The starting design was an antibody Fv against the cell division protein ZapA from Bacteria division WOR-3. All structures and binding effects described here were computational predictions, not measurements.

Target sequence: METFVIKVLDREYSVRADSDSGHVLRIARIVDKKMRQIDRKFSHGSTARTAVLACMNLVDEYLKESKENTDWATRRIGTLIEKLDSVL

Starting design: VH: EVKLVESGGDLVKPGGSLKLSCAASGFTFSDHDMSWVRQTPDKRLEWVATIGDKGDLTYYPDSVKGRFTISRDNAKNTLYLQMSSLKSEDTAMYYCARLAGHSDDFLDYWGQGTTVTVSS VL: DIELTQSPSSLTVTAGEKVTMSCKSSQSLDGLFSGDNEPTWYQQKPGQPPKLLIYWVDERASGVPDRFTGSGSGRDFTLTISSVQAEDLAVYYCQNEDNGRLTFGAGTKLELK

Computed backbone of the complex, before any changes:
Amino acid sequence: METFVIKVLDREYSVRADSDSGHVLRIARIVDKKMRQIDRKFSHGSTARTAVLACMNLVDEYLKESKENTDWATRRIGTLIEKLDSVL
Amino acid sequence: EVKLVESGGDLVKPGGSLKLSCAASGFTFSDHDMSWVRQTPDKRLEWVATIGDKGDLTYYPDSVKGRFTISRDNAKNTLYLQMSSLKSEDTAMYYCARLAGHSDDFLDYWGQGTTVTVSS
Amino acid sequence: DIELTQSPSSLTVTAGEKVTMSCKSSQSLDGLFSGDNEPTWYQQKPGQPPKLLIYWVDERASGVPDRFTGSGSGRDFTLTISSVQAEDLAVYYCQNEDNGRLTFGAGTKLELK
Repeated sequence: METFVIKVLDREYSVRADSDSGHVLRIARIVDKKMRQIDRKFSHGSTARTAVLACMNLVDEYLKESKENTDWATRRIGTLIEKLDSVL
Repeated sequence: EVKLVESGGDLVKPGGSLKLSCAASGFTFSDHDMSWVRQTPDKRLEWVATIGDKGDLTYYPDSVKGRFTISRDNAKNTLYLQMSSLKSEDTAMYYCARLAGHSDDFLDYWGQGTTVTVSS
Repeated sequence: DIELTQSPSSLTVTAGEKVTMSCKSSQSLDGLFSGDNEPTWYQQKPGQPPKLLIYWVDERASGVPDRFTGSGSGRDFTLTISSVQAEDLAVYYCQNEDNGRLTFGAGTKLELK
């Protein structure tokens, strides 16, 4: 467990994590980029609203990637099942 | 006035090493991520390395990973690129460039460049 | 990695003409709420380093004349020069950033008759 200082929308945060510093800092940069994108487009909103929308964007990206990975795995498993059926 | 001045470009043999420097002035150097971008003889631009404003986070493309090391000295307002195991495809004009803030995605100021030539 | 394809590779036009050039990405650059953060356009005049021209698809950098306009969405982006001037002779590059990695298009060379 180590303390890291991250910067998001020009504010510093102290966080504790049991991951390497490179990983924590890369995550912080992704979050900061997303928040800046939302903040630029919706400059009238609060930081909390900006964070919620950034989280929704990140979750959307994750769910789309998970679906693609699941679809790929399902097709590959189906191919293997067909091969097994042809031998048995 | 933002200024970036590269130096250290030279003619080197394949397998050789070279260290480039970039002197920064006219802005708070420690507030900005910095990048090296090279321009090959065919005029293509290739990103080479990026370093975070505190020097604690670095990024490289696969083409130079393990051979090039980006570093910075915020006390001296200087960016560095240590190059080793140089190949002919590393021949290029090397630019020092500033990212607009540590999480921005574009290079708002570029230096004049320094030429690296790798040949027998 | 996202690839950027610029077309045409070169253009020759007369001063005063309208010029449009294309940058196509291999993947959509749209997000659910934030959409328009890529690409960036750079201008490189002969013998000079690249210079920031347009960022976030359509935002002009400081000092860039109104005749330069960026546009597009999804995978298809354009740079338009409404009335080309002699000083616009340059190569124009588009650029994308993805998780700290920068990618450049091959460039479009603008020449004047």

H: and L: mark the antibody's heavy and light chains, and unprefixed residues belong to ZapA. Numbering runs sequentially along each chain.

The Fv sat on a largely helical, positively charged surface. CDR-H2 lay over Gly22, Leu25, Arg26 and Arg29, with H:Asp53 and CDR-H1's H:Asp33 forming salt bridges to Arg29. CDR-H3 reached Lys7, Arg29 and Asp32. CDR-L1 stretched from Lys33, Gln37 and Arg40 to Leu53, Met56, Asn57 and Asp60, while CDR-L2 touched Arg40 and CDR-L3 met Ile30 and Lys33.

## Trial 1: H:Asp56Ser

H:Asp56, in CDR-H2, rested against Leu25. The predicted outcome of swapping it for serine was a loss of affinity, so the starting design remained the running best. The variant had no reliable pose to inspect, but removing a negative charge near Arg26 and Arg29 may have weakened the attraction.

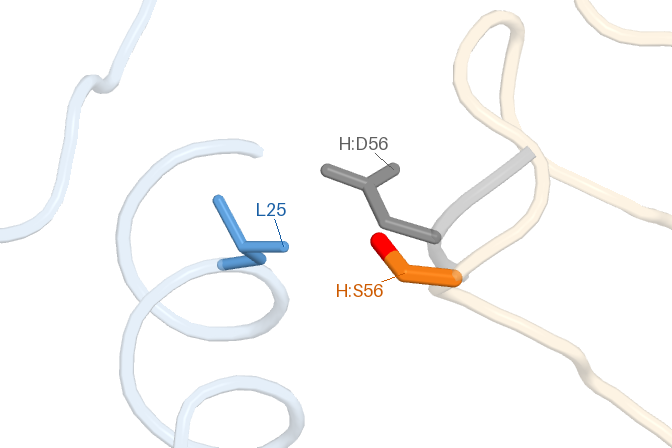
H:Asp56Ser beside Leu25, with the old side chain in gray, the new one in orange and the target's residues in blue. The close-ups each come from a single predicted structure, whose polar contacts are dashed; some don't hold up in repeat predictions, and the text doesn't count them.

## Trial 2: H:Leu57Phe

H:Leu57 lay across Gly22, Leu25, Arg26 and Arg29. According to the model, phenylalanine there likely diminished binding, and the swap was dropped. Its placement was uncertain, though an aromatic ring may have been too bulky so close to the helix.

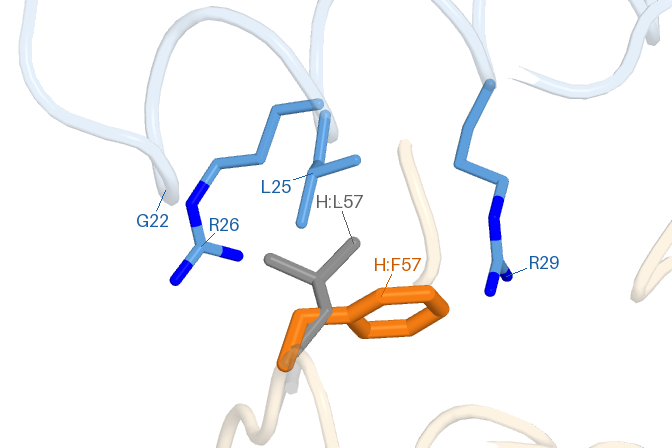
H:Leu57Phe laid onto the earlier design's pose, with Gly22, Leu25, Arg26 and Arg29.

## Trial 3: H:Asp56Ala

The aspartate against Leu25 was changed to alanine. The prediction placed this variant below the running best, and it was set aside without a dependable pose. Serine and alanine both lacked the carboxylate, suggesting that neither a hydroxyl nor a small nonpolar group could replace it.

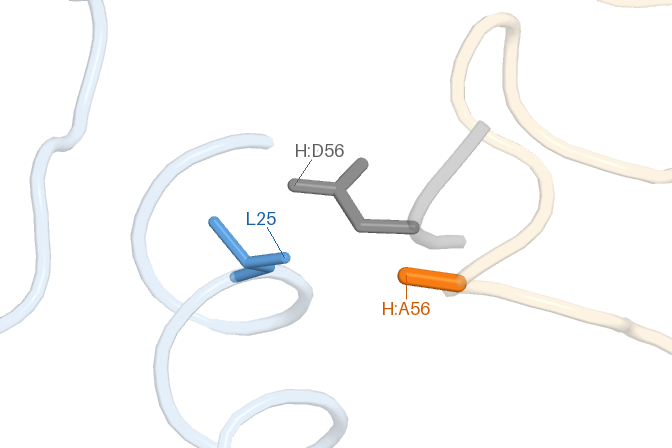
H:Asp56Ala next to Leu25.

## Trial 4: L:Leu32Val

L:Leu32, in CDR-L1, leaned on Asp60. With valine, predicted affinity was lower than for the running best, so leucine stayed. No trustworthy pose emerged. The shorter, β-branched side chain may have lost reach or strained the loop.

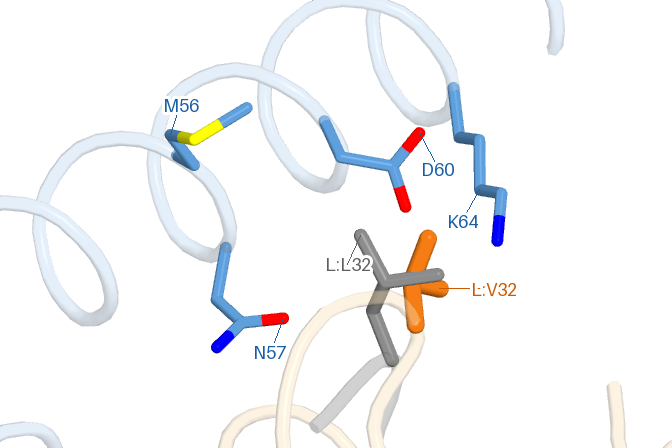
L:Leu32Val near Met56, Asn57, Asp60 and Lys64.

## Trial 5: H:Gly52Tyr

H:Gly52, in CDR-H2, only grazed Arg29. The computed effect of tyrosine on binding was unfavorable, and glycine was retained. The model could not place the variant with confidence, but a large ring might have crowded the neighboring salt bridges to Arg29.

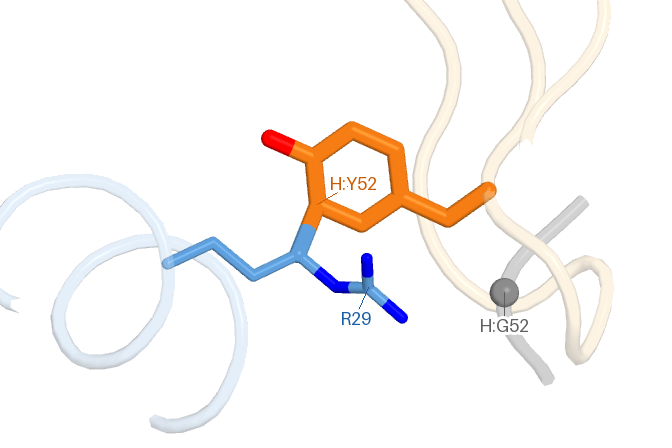
H:Gly52Tyr beside Arg29.

## Trial 6: H:His102Met

H:His102, in CDR-H3, touched Lys7 and Arg29 and made a backbone hydrogen bond to the latter. Methionine brought a predicted loss of affinity and was rejected. The pose was unresolved, so it remained a guess that a flexible, nonpolar chain suited these charged surroundings less well than a polar ring.

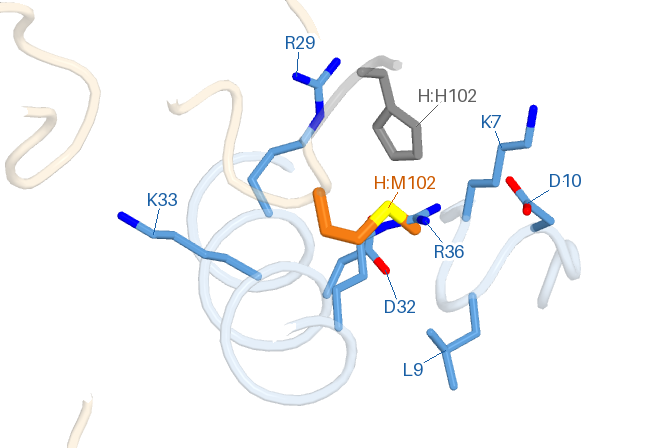
H:His102Met laid onto the earlier design's pose, with nearby residues including Lys7, Arg29, Asp32 and Arg36.

## Trial 7: H:Phe106Gly

H:Phe106, in CDR-H3, had no lasting contact with ZapA. The model indicated that glycine likely left binding unchanged, and the starting design stayed on. Glycine did not engage the target either. Elsewhere, H:Asp53 lost its salt bridge to Arg29, H:His102 its packing there, and H:Ser103 its hydrogen bond to Asp32. The contacts did not explain why those losses had no apparent cost.

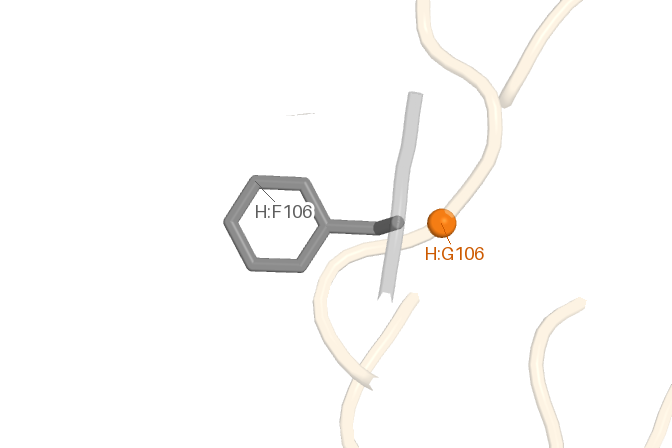
H:Phe106Gly, with no target residue close enough to be drawn.

## Trial 8: L:Ser34Gly

L:Ser34, in CDR-L1, sat against Gln37. The prediction placed the glycine variant above the running best, and it was carried forward.

L:Gly34 and L:Leu32 both gained backbone hydrogen bonds to Asn57. L:Asn37 hydrogen-bonded to Gln37, and H:Asp105 formed a salt bridge with Lys33. In exchange, H:His102 stopped packing against Lys7 and Arg29, and L:Phe33 left Leu53. Glycine permits backbone angles that other residues resist, which probably let the loop turn its main chain toward the amide of Asn57.

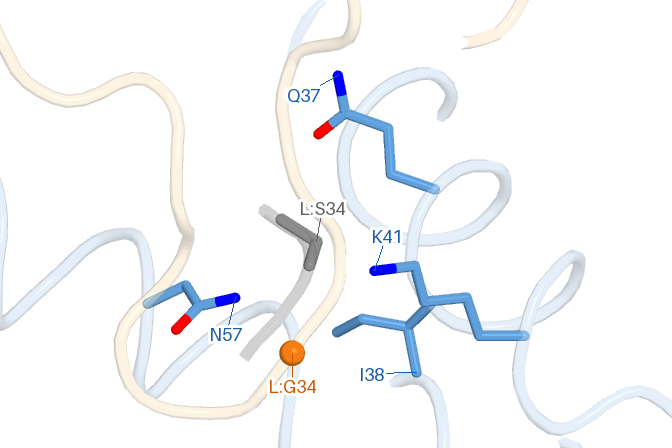
L:Ser34Gly among Gln37, Ile38, Lys41 and Asn57.

## Trial 9: L:Asn37Ala

L:Asn37 was hydrogen-bonded to the target's Gln37. With alanine, predicted affinity was similar to that of the running best, and the swap was not kept. Alanine made no persistent contact. The lost bond was apparently worth little, perhaps because water could satisfy the amides equally well.

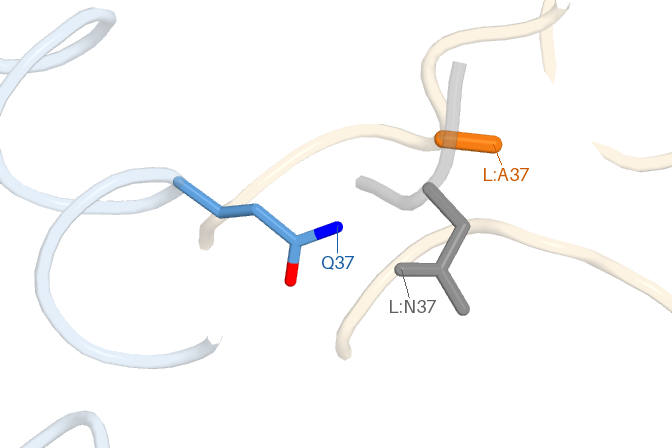
L:Asn37Ala opposite the target's Gln37.

## Trial 10: H:Leu57Pro

H:Leu57 still covered Gly22, Leu25, Arg26 and Arg29. The computed effect of proline on binding was favorable, and it joined L:Ser34Gly in the running best.

Proline gave up Gly22 but kept the other contacts, while neighboring H:Asp56 gained a hydrogen bond to Ser21. Its compact ring may have stiffened CDR-H2 in a shape that fitted the helix, something the bulkier phenylalanine would not have done.

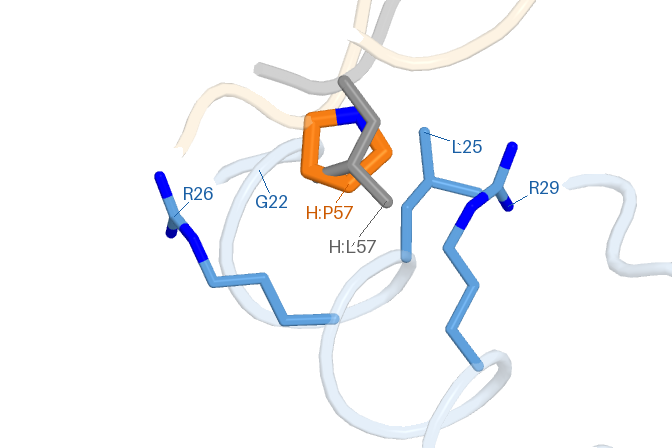
H:Leu57Pro against Gly22, Leu25, Arg26 and Arg29.

## Trial 11: L:Phe33Leu

L:Phe33 rested on Met56 and Asn57, with a backbone hydrogen bond to Asn57. For leucine, the predicted outcome was a loss of affinity, so phenylalanine stayed.

Leucine kept that bond and touched Ile38, Phe42, Leu53 and Asn57, but left Met56. L:Gly34 lost its backbone bond to Asn57, while H:Asp56 gained a hydrogen bond to the Gly22 backbone. Reaching more hydrophobic residues may have come at the price of pulling CDR-L1 out of position.

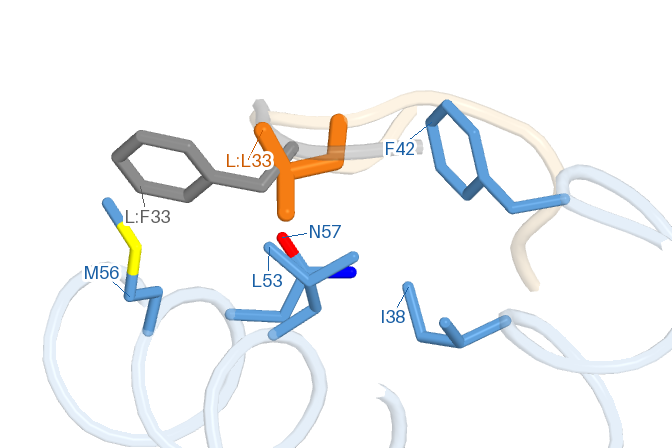
L:Phe33Leu among Ile38, Phe42, Leu53, Met56 and Asn57.

## Trial 12: H:His102Asp

In the running best, H:His102 only brushed Asp32 and Arg36. By the model's estimate, aspartate likely diminished binding, and it was discarded. It did make a backbone hydrogen bond to Arg36, but no salt bridge. Repulsion from Asp32 was possible, although methionine had also fared worse, hinting that the histidine ring itself mattered.

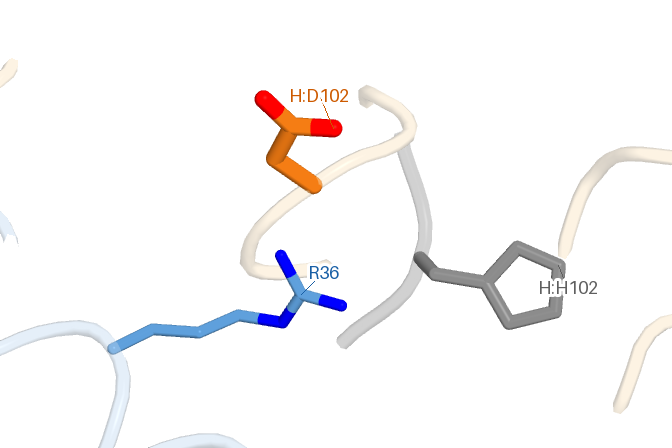
H:His102Asp near Arg36, with the old binder laid onto the new pose.

## Trial 13: H:Pro57Val

H:Pro57 nestled against Leu25, Arg26 and Arg29. The prediction put valine below the running best, and proline was retained.

Valine touched the arginines but not Leu25. H:Asp56 lost its bond to Ser21, and L:Glu97 lost its backbone bond and packing with Lys33. Since valine is about as small as proline, the ring's backbone constraint seemed more important than size alone.

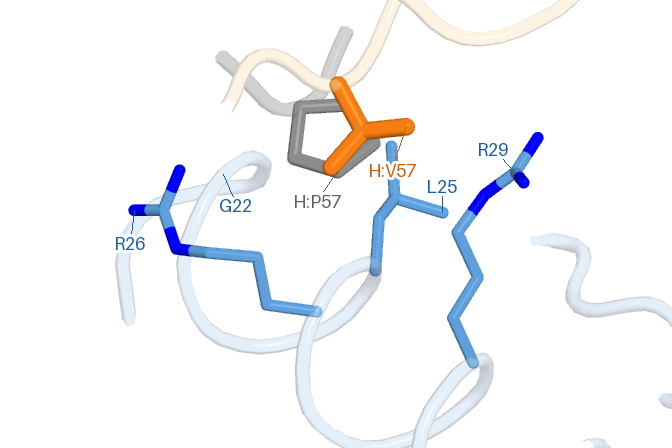
H:Pro57Val alongside Gly22, Leu25, Arg26 and Arg29.

## Trial 14: H:Tyr59Phe

H:Tyr59, in CDR-H2, lay against Arg26. Phenylalanine gave a predicted affinity similar to that of the running best and was not adopted.

The ring now touched Arg29 as well, and H:His102 gained packing and a hydrogen bond there. However, L:Glu97 lost its backbone bond and packing with Lys33, and L:Asp98 approached the like-charged Glu61. These changes may have canceled out, and the hydroxyl appeared dispensable.

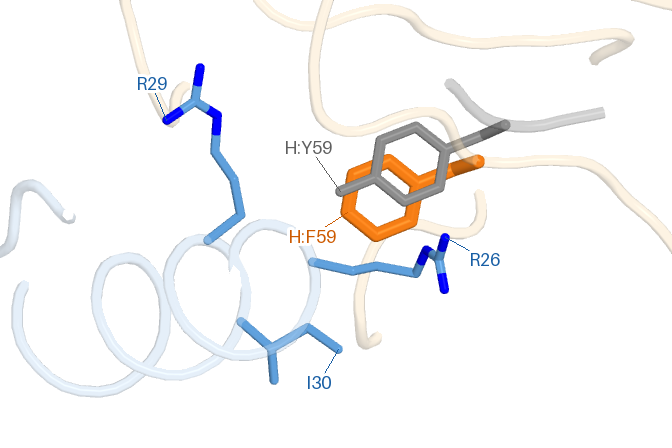
H:Tyr59Phe near Arg26, Arg29 and Ile30.

## Trial 15: H:Ser103Asn

H:Ser103, in CDR-H3, was resting against Lys33. The computed effect of asparagine on binding was favorable, and this variant became the running best.

H:Asn103 packed against Arg29 and hydrogen-bonded to that residue's backbone and to Asp32, while its own backbone bonded to Arg36. H:His102 gained a hydrogen bond to Arg29, and H:Asp104 a salt bridge to Arg36. The longer amide, both donor and acceptor, probably tied CDR-H3 to successive helical turns. L:Glu97 again lost its backbone bond and packing with Lys33, a change that had now accompanied worse, similar and better predictions.

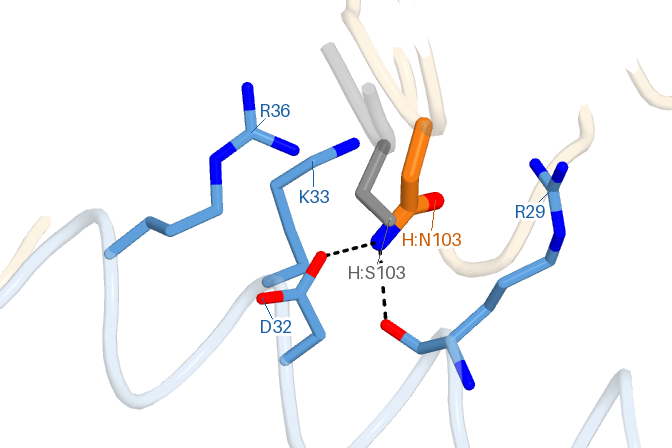
H:Ser103Asn among Arg29, Asp32, Lys33 and Arg36.

## Trial 16: L:Phe33Val

L:Phe33 still lay on Met56 and Asn57, its backbone bonded to Asn57. The predicted outcome for valine was no change in affinity, and phenylalanine was kept.

Valine packed against Leu53 and Met56 and preserved the backbone bond. Unlike leucine, it held on to Met56 without costing L:Gly34 its bond to Asn57. Loop placement therefore seemed to matter more than aromaticity.

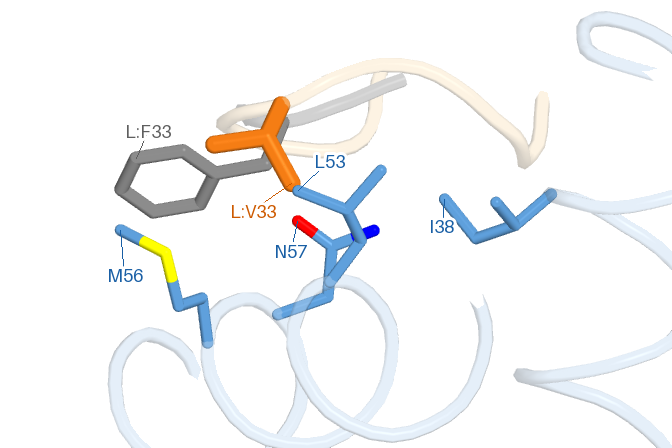
L:Phe33Val near Ile38, Leu53, Met56 and Asn57.

## The resulting design

The overall best was H:Leu57Pro + H:Ser103Asn + L:Ser34Gly. It was predicted to bind far better than the starting design, and its interface was modelled with confidence.

Final design: VH: EVKLVESGGDLVKPGGSLKLSCAASGFTFSDHDMSWVRQTPDKRLEWVATIGDKGDPTYYPDSVKGRFTISRDNAKNTLYLQMSSLKSEDTAMYYCARLAGHNDDFLDYWGQGTTVTVSS VL: DIELTQSPSSLTVTAGEKVTMSCKSSQSLDGLFGGDNEPTWYQQKPGQPPKLLIYWVDERASGVPDRFTGSGSGRDFTLTISSVQAEDLAVYYCQNEDNGRLTFGAGTKLELK

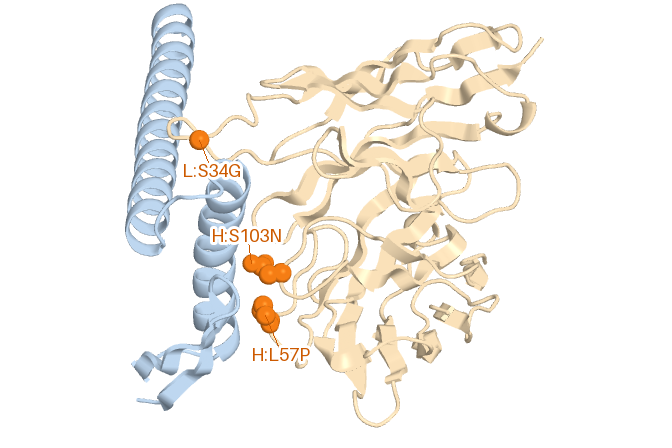
The whole final complex, with ZapA in pale blue, the binder in pale orange and the side chains that differ from the start as orange spheres.

## What this target wants

The predictions favored loops shaped to follow ZapA's helices. Near Ser21, Leu25 and Arg26, they preferred aspartate at H:56 and a rigid proline at H:57, with either tyrosine or phenylalanine at H:59. Around Arg29, Asp32 and Arg36, they favored histidine at H:102 and a hydrogen-bonding amide at H:103. At Asn57, they favored backbone hydrogen bonds from CDR-L1, with leucine at L:32, glycine at L:34, and phenylalanine or valine at L:33 to cover Met56. The side chains of L:Asn37 and H:Phe106 appeared to matter little.

Acidic residues complemented the basic surface in the final model: H:Asp33 and H:Asp53 met Arg29, H:Asp104 met Arg36, L:Glu97 met Lys33, and L:Asp36 and L:Glu38 met Lys41, the latter also reaching Arg40. None of these was swapped, so their individual worth remained untested.

The predictions argued against bulky rings at H:52 and H:57, valine in place of H:Pro57 or L:Leu32, small neutral residues at H:56, methionine or aspartate at H:102, and leucine at L:33. Extra charge or hydrophobic contact was not enough by itself, and the favored swaps were those that came with new hydrogen bonds between the loops and the helices.